# One Small Binder, Edit by Edit

The target is the MJ1316 RNA cyclic group end recognition domain-containing protein from a Thermoprotei archaeon.

Target sequence: MTCVFYKYVVFRLRDFFNKVIWDPRERPEDYVVIFLSRGAPDDREIVSLKNLIKVYHRGFEIRTESGVKYIPFHRIIRIVNIREGKIIFSSPRLDKRDDEARKG

Starting binder: SEFERFEEVADEFQKRVLFVKDPEALKREFIRTYRRFRRRMIRRGYSEEDLEYLRRLFMYRLSKLENLIEELAEQ

Structure prediction before any mutation:
């Protein structure tokens, strides 16, 4: 069960990133990726796909101010089209509603 | 347009890959098909911008076909 669902998510994300990097009809600057990043505020970091370098089987490389960073798909919390204000992908595991965090 | 026709052809290769005995041979045929489109566009005087657009479209569709081939191999 979990393995099949994980394969589906990886397959969809790989296709999405390949579309962004190659499809001439896409505008990479329209997309941001929010991912799990220990030590960052809220353990989250945001990157723009305008700097997308390469797509791998289970992750992607992106250029940042400090150099090239590899981000595995399983750390992706959310992908947003910021021009349209649309959520493209939301991780079932990582992108949780804040209902249970009301205790804080 | 040549881009719409290429997309339709790419869709057909994507469907065919589910049924062929040799998906890698099918991939090679798709690459040859792209080369035919490119040659025809050059003959008809398409711009370098148009040729680059086709190349990028092909690279995306090739990556998609490769993704499907990998999935089938894991069955």
């Amino acid at each position: 069960m979990t393995c099949v669902f994980y394969k589906y998510v990886v397959f969809r994300l790989r296709d999405f990133f390949n579309k962004v990097i190659w499809d001439p009809r896409e505008r990479p600057e329209d997309y941001v990726v929010i991912f799990l990043s220990r030590g960052a505020p809220d353990d989250r970091e945001i990157v723009s796909l305008k700097n997308l370098i390469k797509v791998y089987h289970r992750g992607f490389e992106i250029r940042t101010e400090s150099g090239v960073k590899y981000i595995p798909f399983h750390r992706i919390i959310r992908i947003v089209n910021i021009r349209e204000g649309k959520i493209i992908f939301s991780s079932p595991r990582l992108d949780k509603r804040d209902d249970e965090a009301r205790k804080g | 347009s040549e881009f719409e026709r290429f997309e339709e052809v790419a869709d057909e290769f994507q469907k065919r890959v589910l049924f062929v005995k040799d998906p890698e041979a099918l991939k090679r045929e798709f690459i040859r098909t792209y080369r035919r489109f490119r040659r025809r566009m050059i003959r008809r005087g398409y711009s370098e911008e148009d040729l680059e657009y086709l190349r990028r479209l092909f690279m995306y569709r090739l990556s998609k076909l490769e993704n499907l081939i990998e999935e089938l191999a894991e069955q």

Every structure and every binding outcome described here is computed; none has been measured.

## Aspartate in place of Glu70

Would ordering aspartate in place of Glu70 give a better binder than the starting design? Yes, a better one is predicted. Glu70, on the binder's third helix, forms a salt bridge with the target's Arg14 and a hydrogen bond to its His57. Asp70 keeps only the salt bridge, and Asn67 loses its contact with the target's Phe11. Perhaps the shorter acid simply suits Arg14 better. This mutant becomes the baseline.

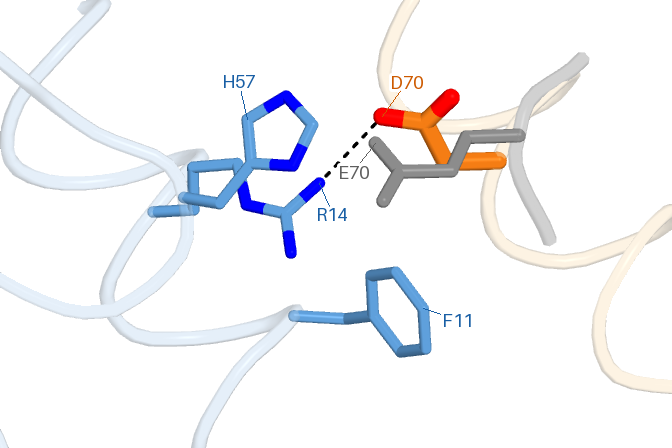
Aspartate in place of Glu70 (old side chain gray, new one orange), near the target's Phe11, Arg14 and His57 (blue). The close-ups each come from a single predicted structure, whose polar contacts are dashed; the discussion ignores those that don't recur across predictions.

## Tryptophan in place of Glu7

Does tryptophan in place of Glu7 hurt binding? No, predicted binding is essentially unchanged. Glu7, on the first helix, makes a salt bridge with the target's Arg25. The tryptophan gives up that charge pairing but lies against the same arginine, and Asn67 regains contact with the target's Phe11. One kind of contact may roughly compensate for the other. The baseline stays.

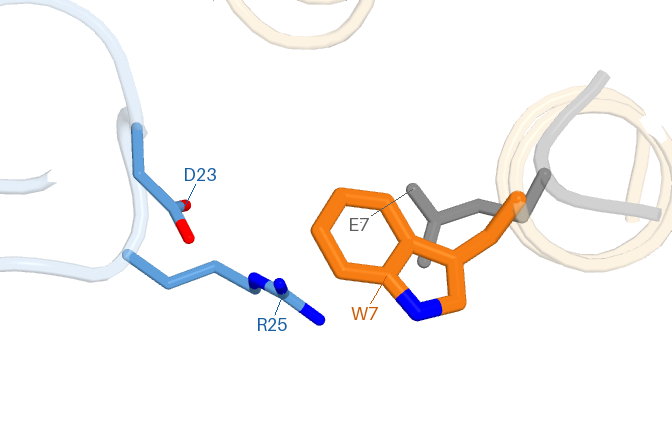
Tryptophan in place of Glu7, near the target's Asp23 and Arg25.

## Asparagine in place of Arg56, with proline in place of Asp70

Do these two replacements, both on the third helix, weaken binding? Yes, and by a wide margin in the prediction. In the baseline, Arg56 rests against the target's Trp22 and Pro24, while Asp70 bridges to Arg14. The mutant has no reliable docked position, so its new contacts can't be read. Proline tends to disrupt helices, which may contribute, but the pair can't be separated here. The baseline stays.

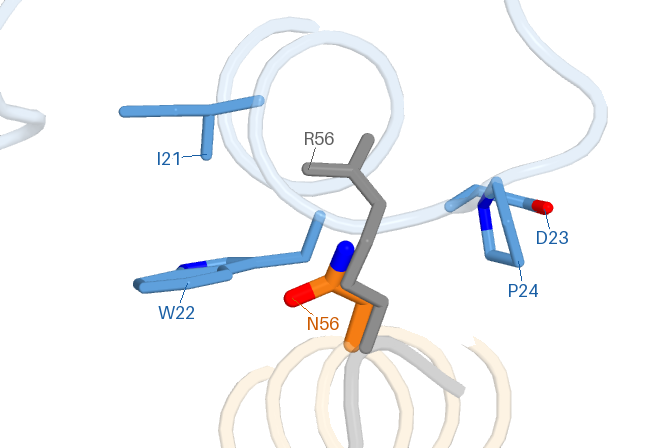
Asparagine in place of Arg56, near the target's Ile21, Trp22, Asp23 and Pro24.

## Aspartate in place of Tyr60

What's the verdict on aspartate in place of Tyr60: a help, a hindrance, or neither? A severe hindrance, by prediction. Tyr60 sits mid-interface on the third helix, touching the target's Asn18, Lys19, Trp22 and Asp23. With aspartate, the model no longer places the binder with confidence. A likely reason is the loss of a broad aromatic ring, which a small acid can't replace. The baseline is unchanged.

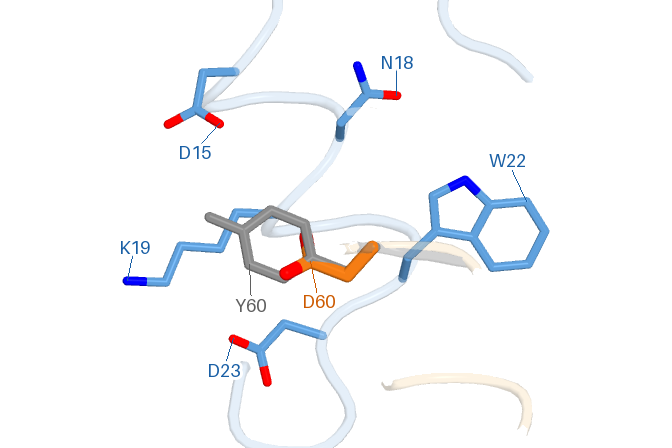
Aspartate in place of Tyr60, laid onto the earlier design's pose, near the target's Asp15, Asn18, Lys19, Trp22 and Asp23.

## Phenylalanine in place of Arg56

Would ordering phenylalanine in place of Arg56 give a better binder than the baseline? No, a far worse one is expected. Arg56 lies against the target's Trp22 and Pro24, a surface that might seem to welcome another ring. Yet the mutant's placement is too uncertain to interpret. Phenylalanine lacks arginine's positive charge and its ability to hydrogen-bond, which may be what is missed. The baseline stays.

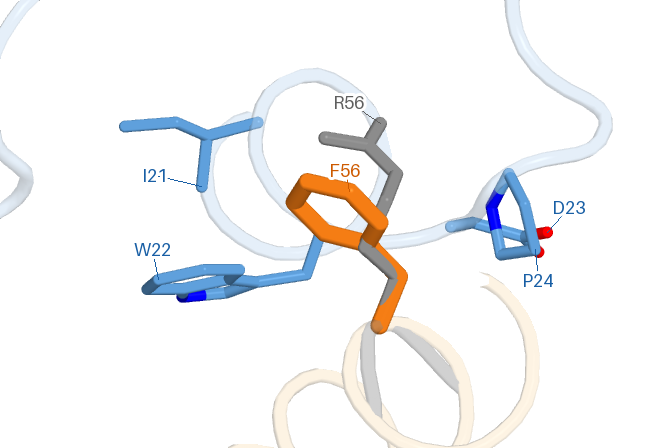
Phenylalanine in place of Arg56, laid onto the earlier design's pose, near the target's Ile21, Trp22, Asp23 and Pro24.

## Glutamate in place of Arg55, with glycine in place of Asp70

Does this pair of replacements hurt binding? Yes, the mutant is predicted to bind worse. Arg55 has only a marginal contact with the target's Trp22, whereas Asp70 holds the salt bridge with Arg14. Glycine has no side chain with which to form that bridge, a plausible cause. Still, both changes came together, and the mutant's pose is unreliable. The baseline stays.

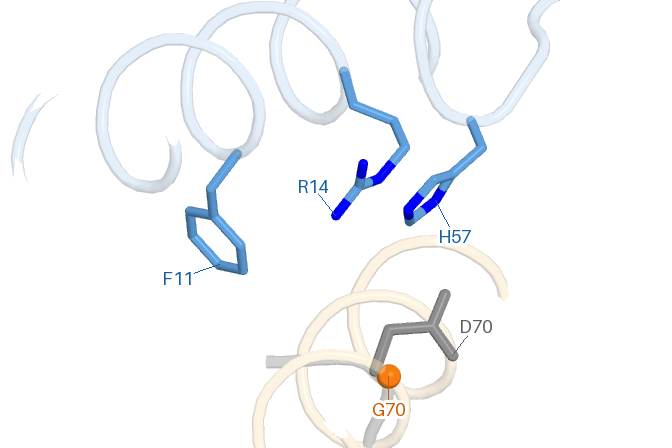
Glycine in place of Asp70, near the target's Phe11, Arg14 and His57.

## Alanine in place of Tyr60

Does alanine in place of Tyr60 weaken binding? Yes, greatly, according to the model. The tyrosine's contacts with the target's Asn18, Lys19, Trp22 and Asp23 have no dependable successor, because the mutant isn't docked with confidence. Alanine is uncharged, so charge can't be the whole story at this position; like aspartate, it lacks the large ring. The baseline stays.

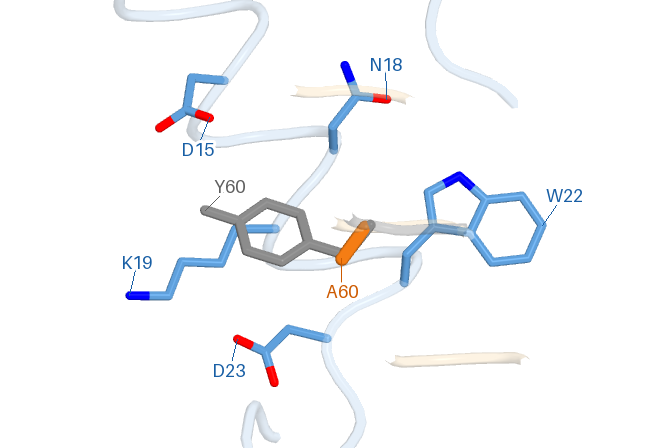
Alanine in place of Tyr60, laid onto the earlier design's pose, near the target's Asp15, Asn18, Lys19, Trp22 and Asp23.

## Phenylalanine in place of Leu57, with tryptophan in place of Asn67

Is this double replacement a help, a hindrance, or neither? A large hindrance, by prediction. Leu57 brushes the target's Trp22, Pro24 and Arg25. Asn67 does more, with side-chain hydrogen bonds to Arg14 and to the backbone of Phe11. Tryptophan is much bulkier and has no amide group to replace those bonds, a possible reason. The mutant's pose is unclear, and neither change is isolated. The baseline stays.

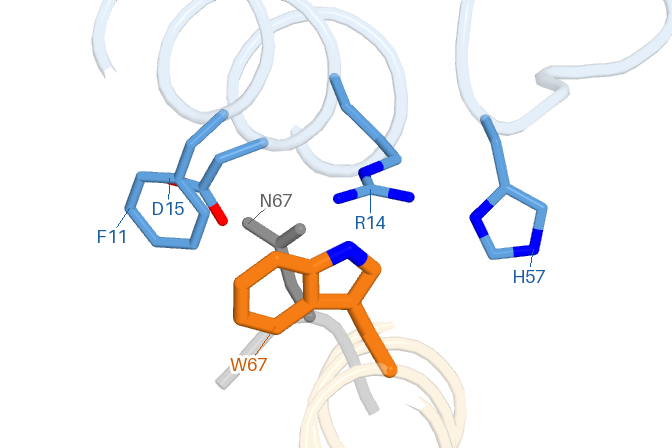
Tryptophan in place of Asn67, near the target's Phe11, Arg14, Asp15 and His57.

## Proline in place of Glu2, with threonine in place of Val20

Would ordering these two replacements together give a better binder than the baseline? Yes, a better one is predicted. Glu2 lies near the start of the first helix and Val20 in a loop. Neither has a steady contact with the target, before or after, so the interface doesn't explain the gain, and the two can't be credited separately. This mutant becomes the baseline.

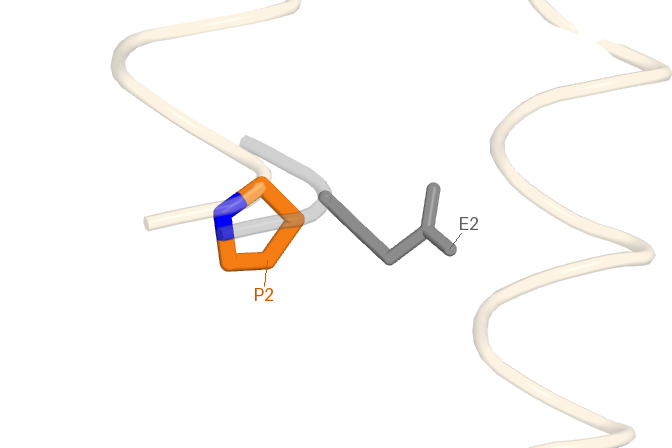
Proline in place of Glu2, with no target residue close enough to be drawn.

## Leucine in place of Met41

Does leucine in place of Met41 hurt binding? No, the prediction is essentially unchanged. Met41 is on the second helix and has no lasting contact with the target; nor does the leucine. The swap exchanges one greasy side chain for another of similar size, which fits the flat result. The baseline stays.

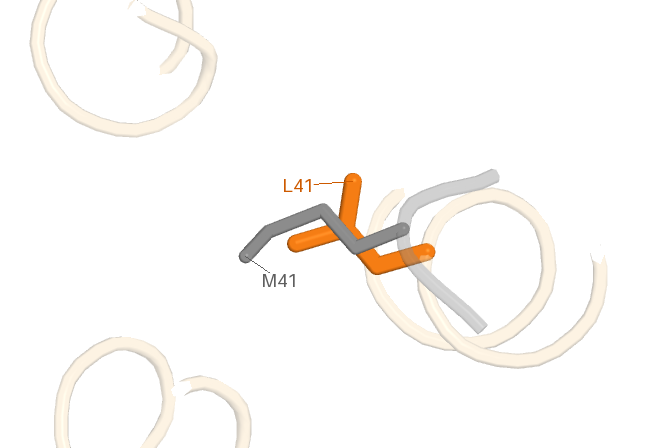
Leucine in place of Met41, with no target residue close enough to be drawn.

## Alanine in place of Asp70

Does alanine in place of Asp70 weaken binding? Yes, the mutant is predicted to be worse. This time the change stands alone. The salt bridge with the target's Arg14 disappears, alanine finds no steady partner, and the binder's Glu74 also loses its contact with Phe11. Losing the negative charge opposite an arginine is the likeliest reason. The baseline stays.

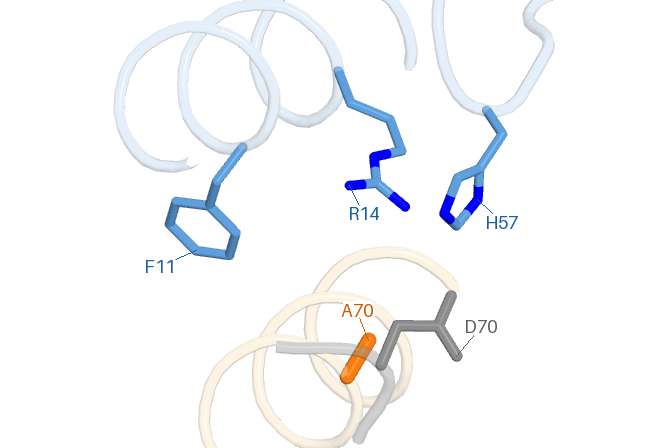
Alanine in place of Asp70, near the target's Phe11, Arg14 and His57.

## Tyrosine in place of Arg56

What's the verdict on tyrosine in place of Arg56: help, hindrance, or neither? A serious hindrance, in the model's view. Arg56 now shows a hydrogen bond to the backbone of the target's Ile21 as well as contact with Trp22 and Pro24. Tyrosine offers a ring and a hydroxyl, but no positive charge, and the mutant has no trustworthy pose. The baseline stays.

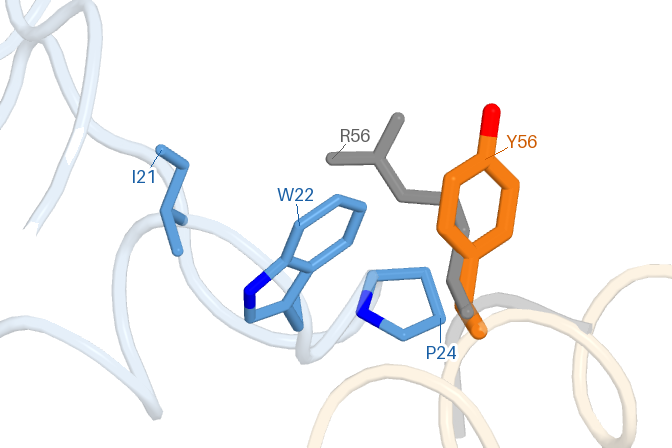
Tyrosine in place of Arg56, near the target's Ile21, Trp22 and Pro24.

## Phenylalanine in place of Tyr60

Would ordering phenylalanine in place of Tyr60 give a better binder than the baseline? No, an equivalent one is predicted. The hydroxyl's hydrogen bond to the target's Asp15 goes, as does contact with Asn18. The ring still meets Lys19, Trp22 and Asp23. Nearby, Lys64 loses its salt bridge with Asp15 while Asn67 gains a hydrogen bond to it. The retained ring probably matters most. The baseline stays.

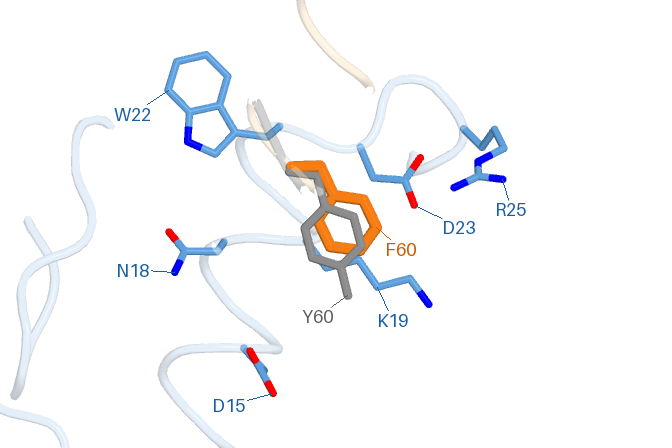
Phenylalanine in place of Tyr60, near the target's Asp15, Asn18, Lys19, Trp22, Asp23 and Arg25.

## Glutamate in place of Arg56

Does glutamate in place of Arg56 hurt binding? Yes, very badly, by prediction. The baseline arginine bonds to the backbone of the target's Ile21 and rests on Trp22 and Pro24. Glutamate reverses the charge, and the docked position becomes unreliable. The acidic Asp23 is close by in the target's sequence, so repulsion may add to the loss of arginine. The baseline stays.

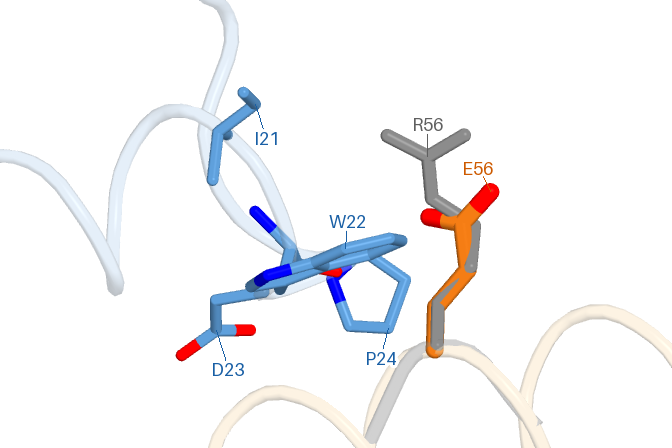
Glutamate in place of Arg56, laid onto the earlier design's pose, near the target's Ile21, Trp22, Asp23 and Pro24.

## Phenylalanine in place of Arg55

Does phenylalanine in place of Arg55 weaken binding? No, predicted binding looks unaffected. Arg55 is next to Arg56 in the chain but has only a glancing contact with the target's Trp22, and phenylalanine has the same. With so little at stake, a large chemical change can plausibly pass unnoticed. The baseline stays.

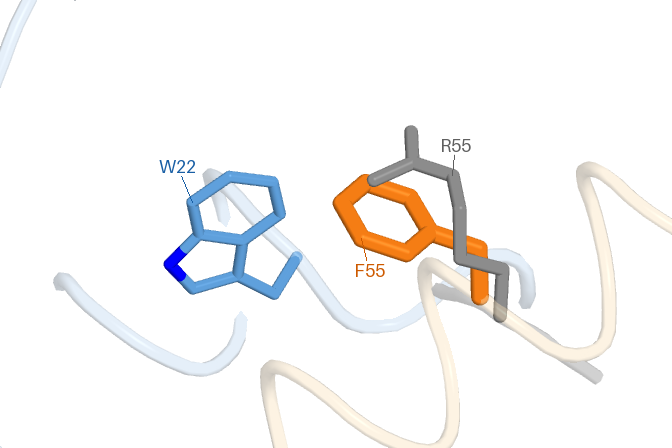
Phenylalanine in place of Arg55, near the target's Trp22.

## Aspartate in place of Asn67

Is aspartate in place of Asn67 a help, a hindrance, or neither? A major hindrance, the model predicts. Asn67 hydrogen-bonds to the target's Arg14 and to the backbone of Phe11. An acid might be expected to please Arg14, but the mutant isn't placed confidently. Aspartate is nearly the same size, so the loss of the neutral amide is the likelier problem. The baseline stays.

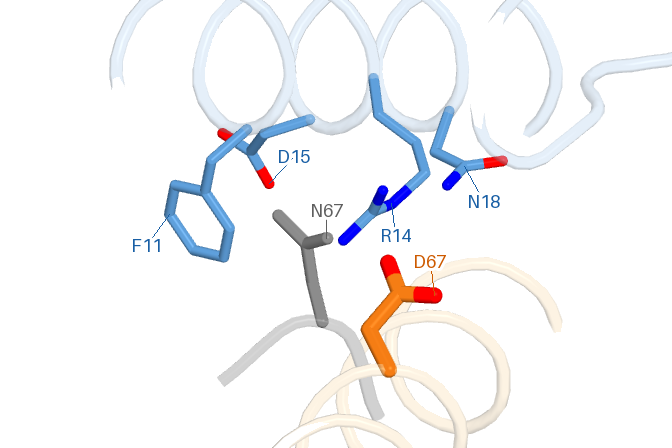
Aspartate in place of Asn67, near the target's Phe11, Arg14, Asp15 and Asn18.

## Lysine in place of Leu18

Would ordering lysine in place of Leu18 give a better binder than the baseline? Yes, a far better one is predicted. Leu18 is on the first helix, without a steady target contact, and the lysine has none either. The change swaps a greasy side chain for a charged one, but the contacts don't reveal why that helps. This mutant becomes the baseline.

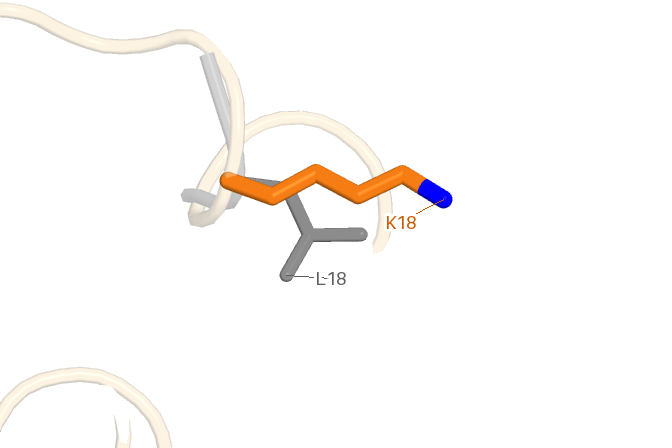
Lysine in place of Leu18, with no target residue close enough to be drawn.

## Phenylalanine in place of Tyr60, with glutamate in place of Asp70

Does this pair hurt binding? Yes, the mutant is predicted to be worse. Phe60 again loses the bond to the target's Asp15, and Lys64 its salt bridge there. Glu70 keeps the bridge to Arg14 and regains His57, yet this doesn't rescue the design. Phenylalanine alone was neutral earlier, which casts suspicion on the longer acid without proving it. The baseline stays.

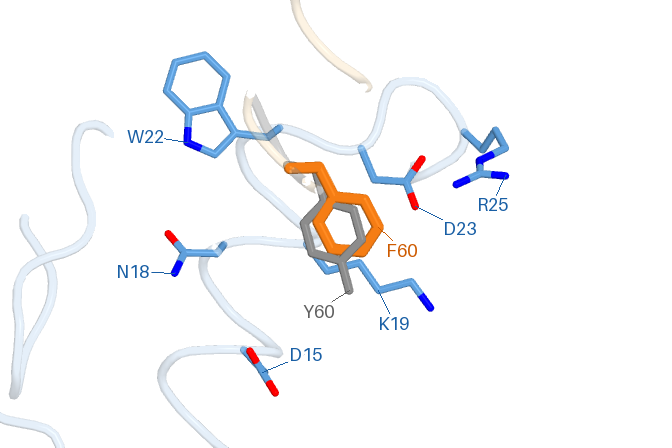
Phenylalanine in place of Tyr60, near the target's Asp15, Asn18, Lys19, Trp22, Asp23 and Arg25.

## Aspartate in place of Glu7

Does aspartate in place of Glu7 weaken binding? No, the prediction is about level. The shorter acid keeps the salt bridge with the target's Arg25, so the same charge pairing survives, a simple reason for the small effect. The baseline stays, and it is the best design overall: the start plus Pro2, Lys18, Thr20 and Asp70, predicted to bind far better than the original.

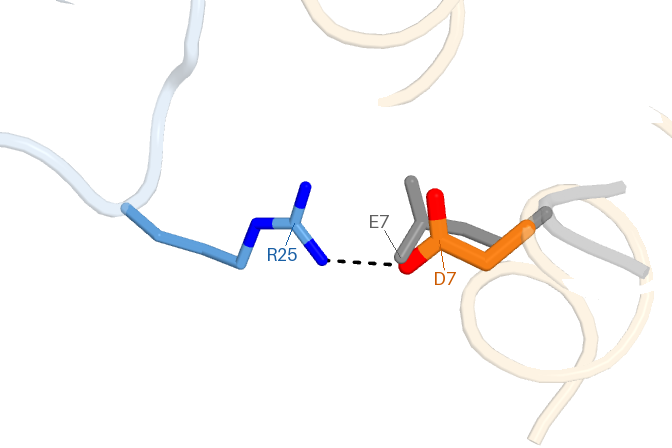
Aspartate in place of Glu7, near the target's Arg25.

Final binder: SPFERFEEVADEFQKRVKFTKDPEALKREFIRTYRRFRRRMIRRGYSEEDLEYLRRLFMYRLSKLENLIDELAEQ

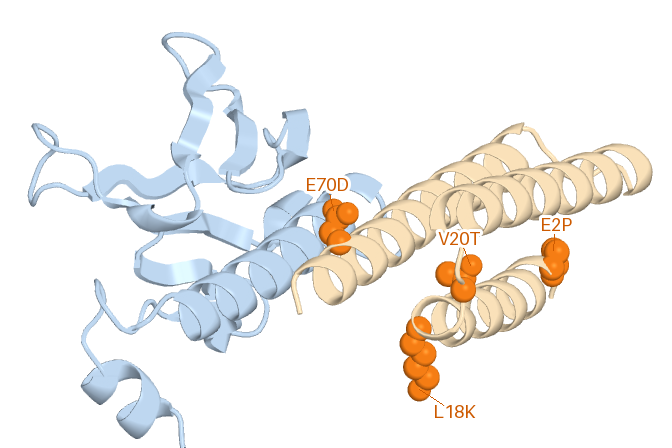
The whole final complex, with the target pale blue, the binder pale orange and the changed side chains as orange spheres.

## What this target wants from a binder

The predictions favor a third helix that carries most of the interface. Position 56 wants arginine, set against the target's Trp22 and Pro24: phenylalanine, tyrosine and glutamate each fail badly alone, and asparagine fails in a pair. Position 60 wants a large aromatic ring. Tyrosine and phenylalanine come out level, while alanine and aspartate are heavily penalized.

Position 67 favors asparagine, whose amide reaches the target's Arg14 and the backbone of Phe11. Aspartate fails there alone; tryptophan was seen only alongside another change. Position 70 favors a short acid facing Arg14. Aspartate beats glutamate in the starting design, and removing the charge with alanine costs binding. Avoid proline and glycine there too, though both were tried only in pairs.

Positions 7 and 55 look forgiving, at least toward the single replacements tried. Finally, look beyond the contacts: lysine at 18, and proline at 2 together with threonine at 20, improve the predictions without steadily touching the target, for reasons the interface doesn't show.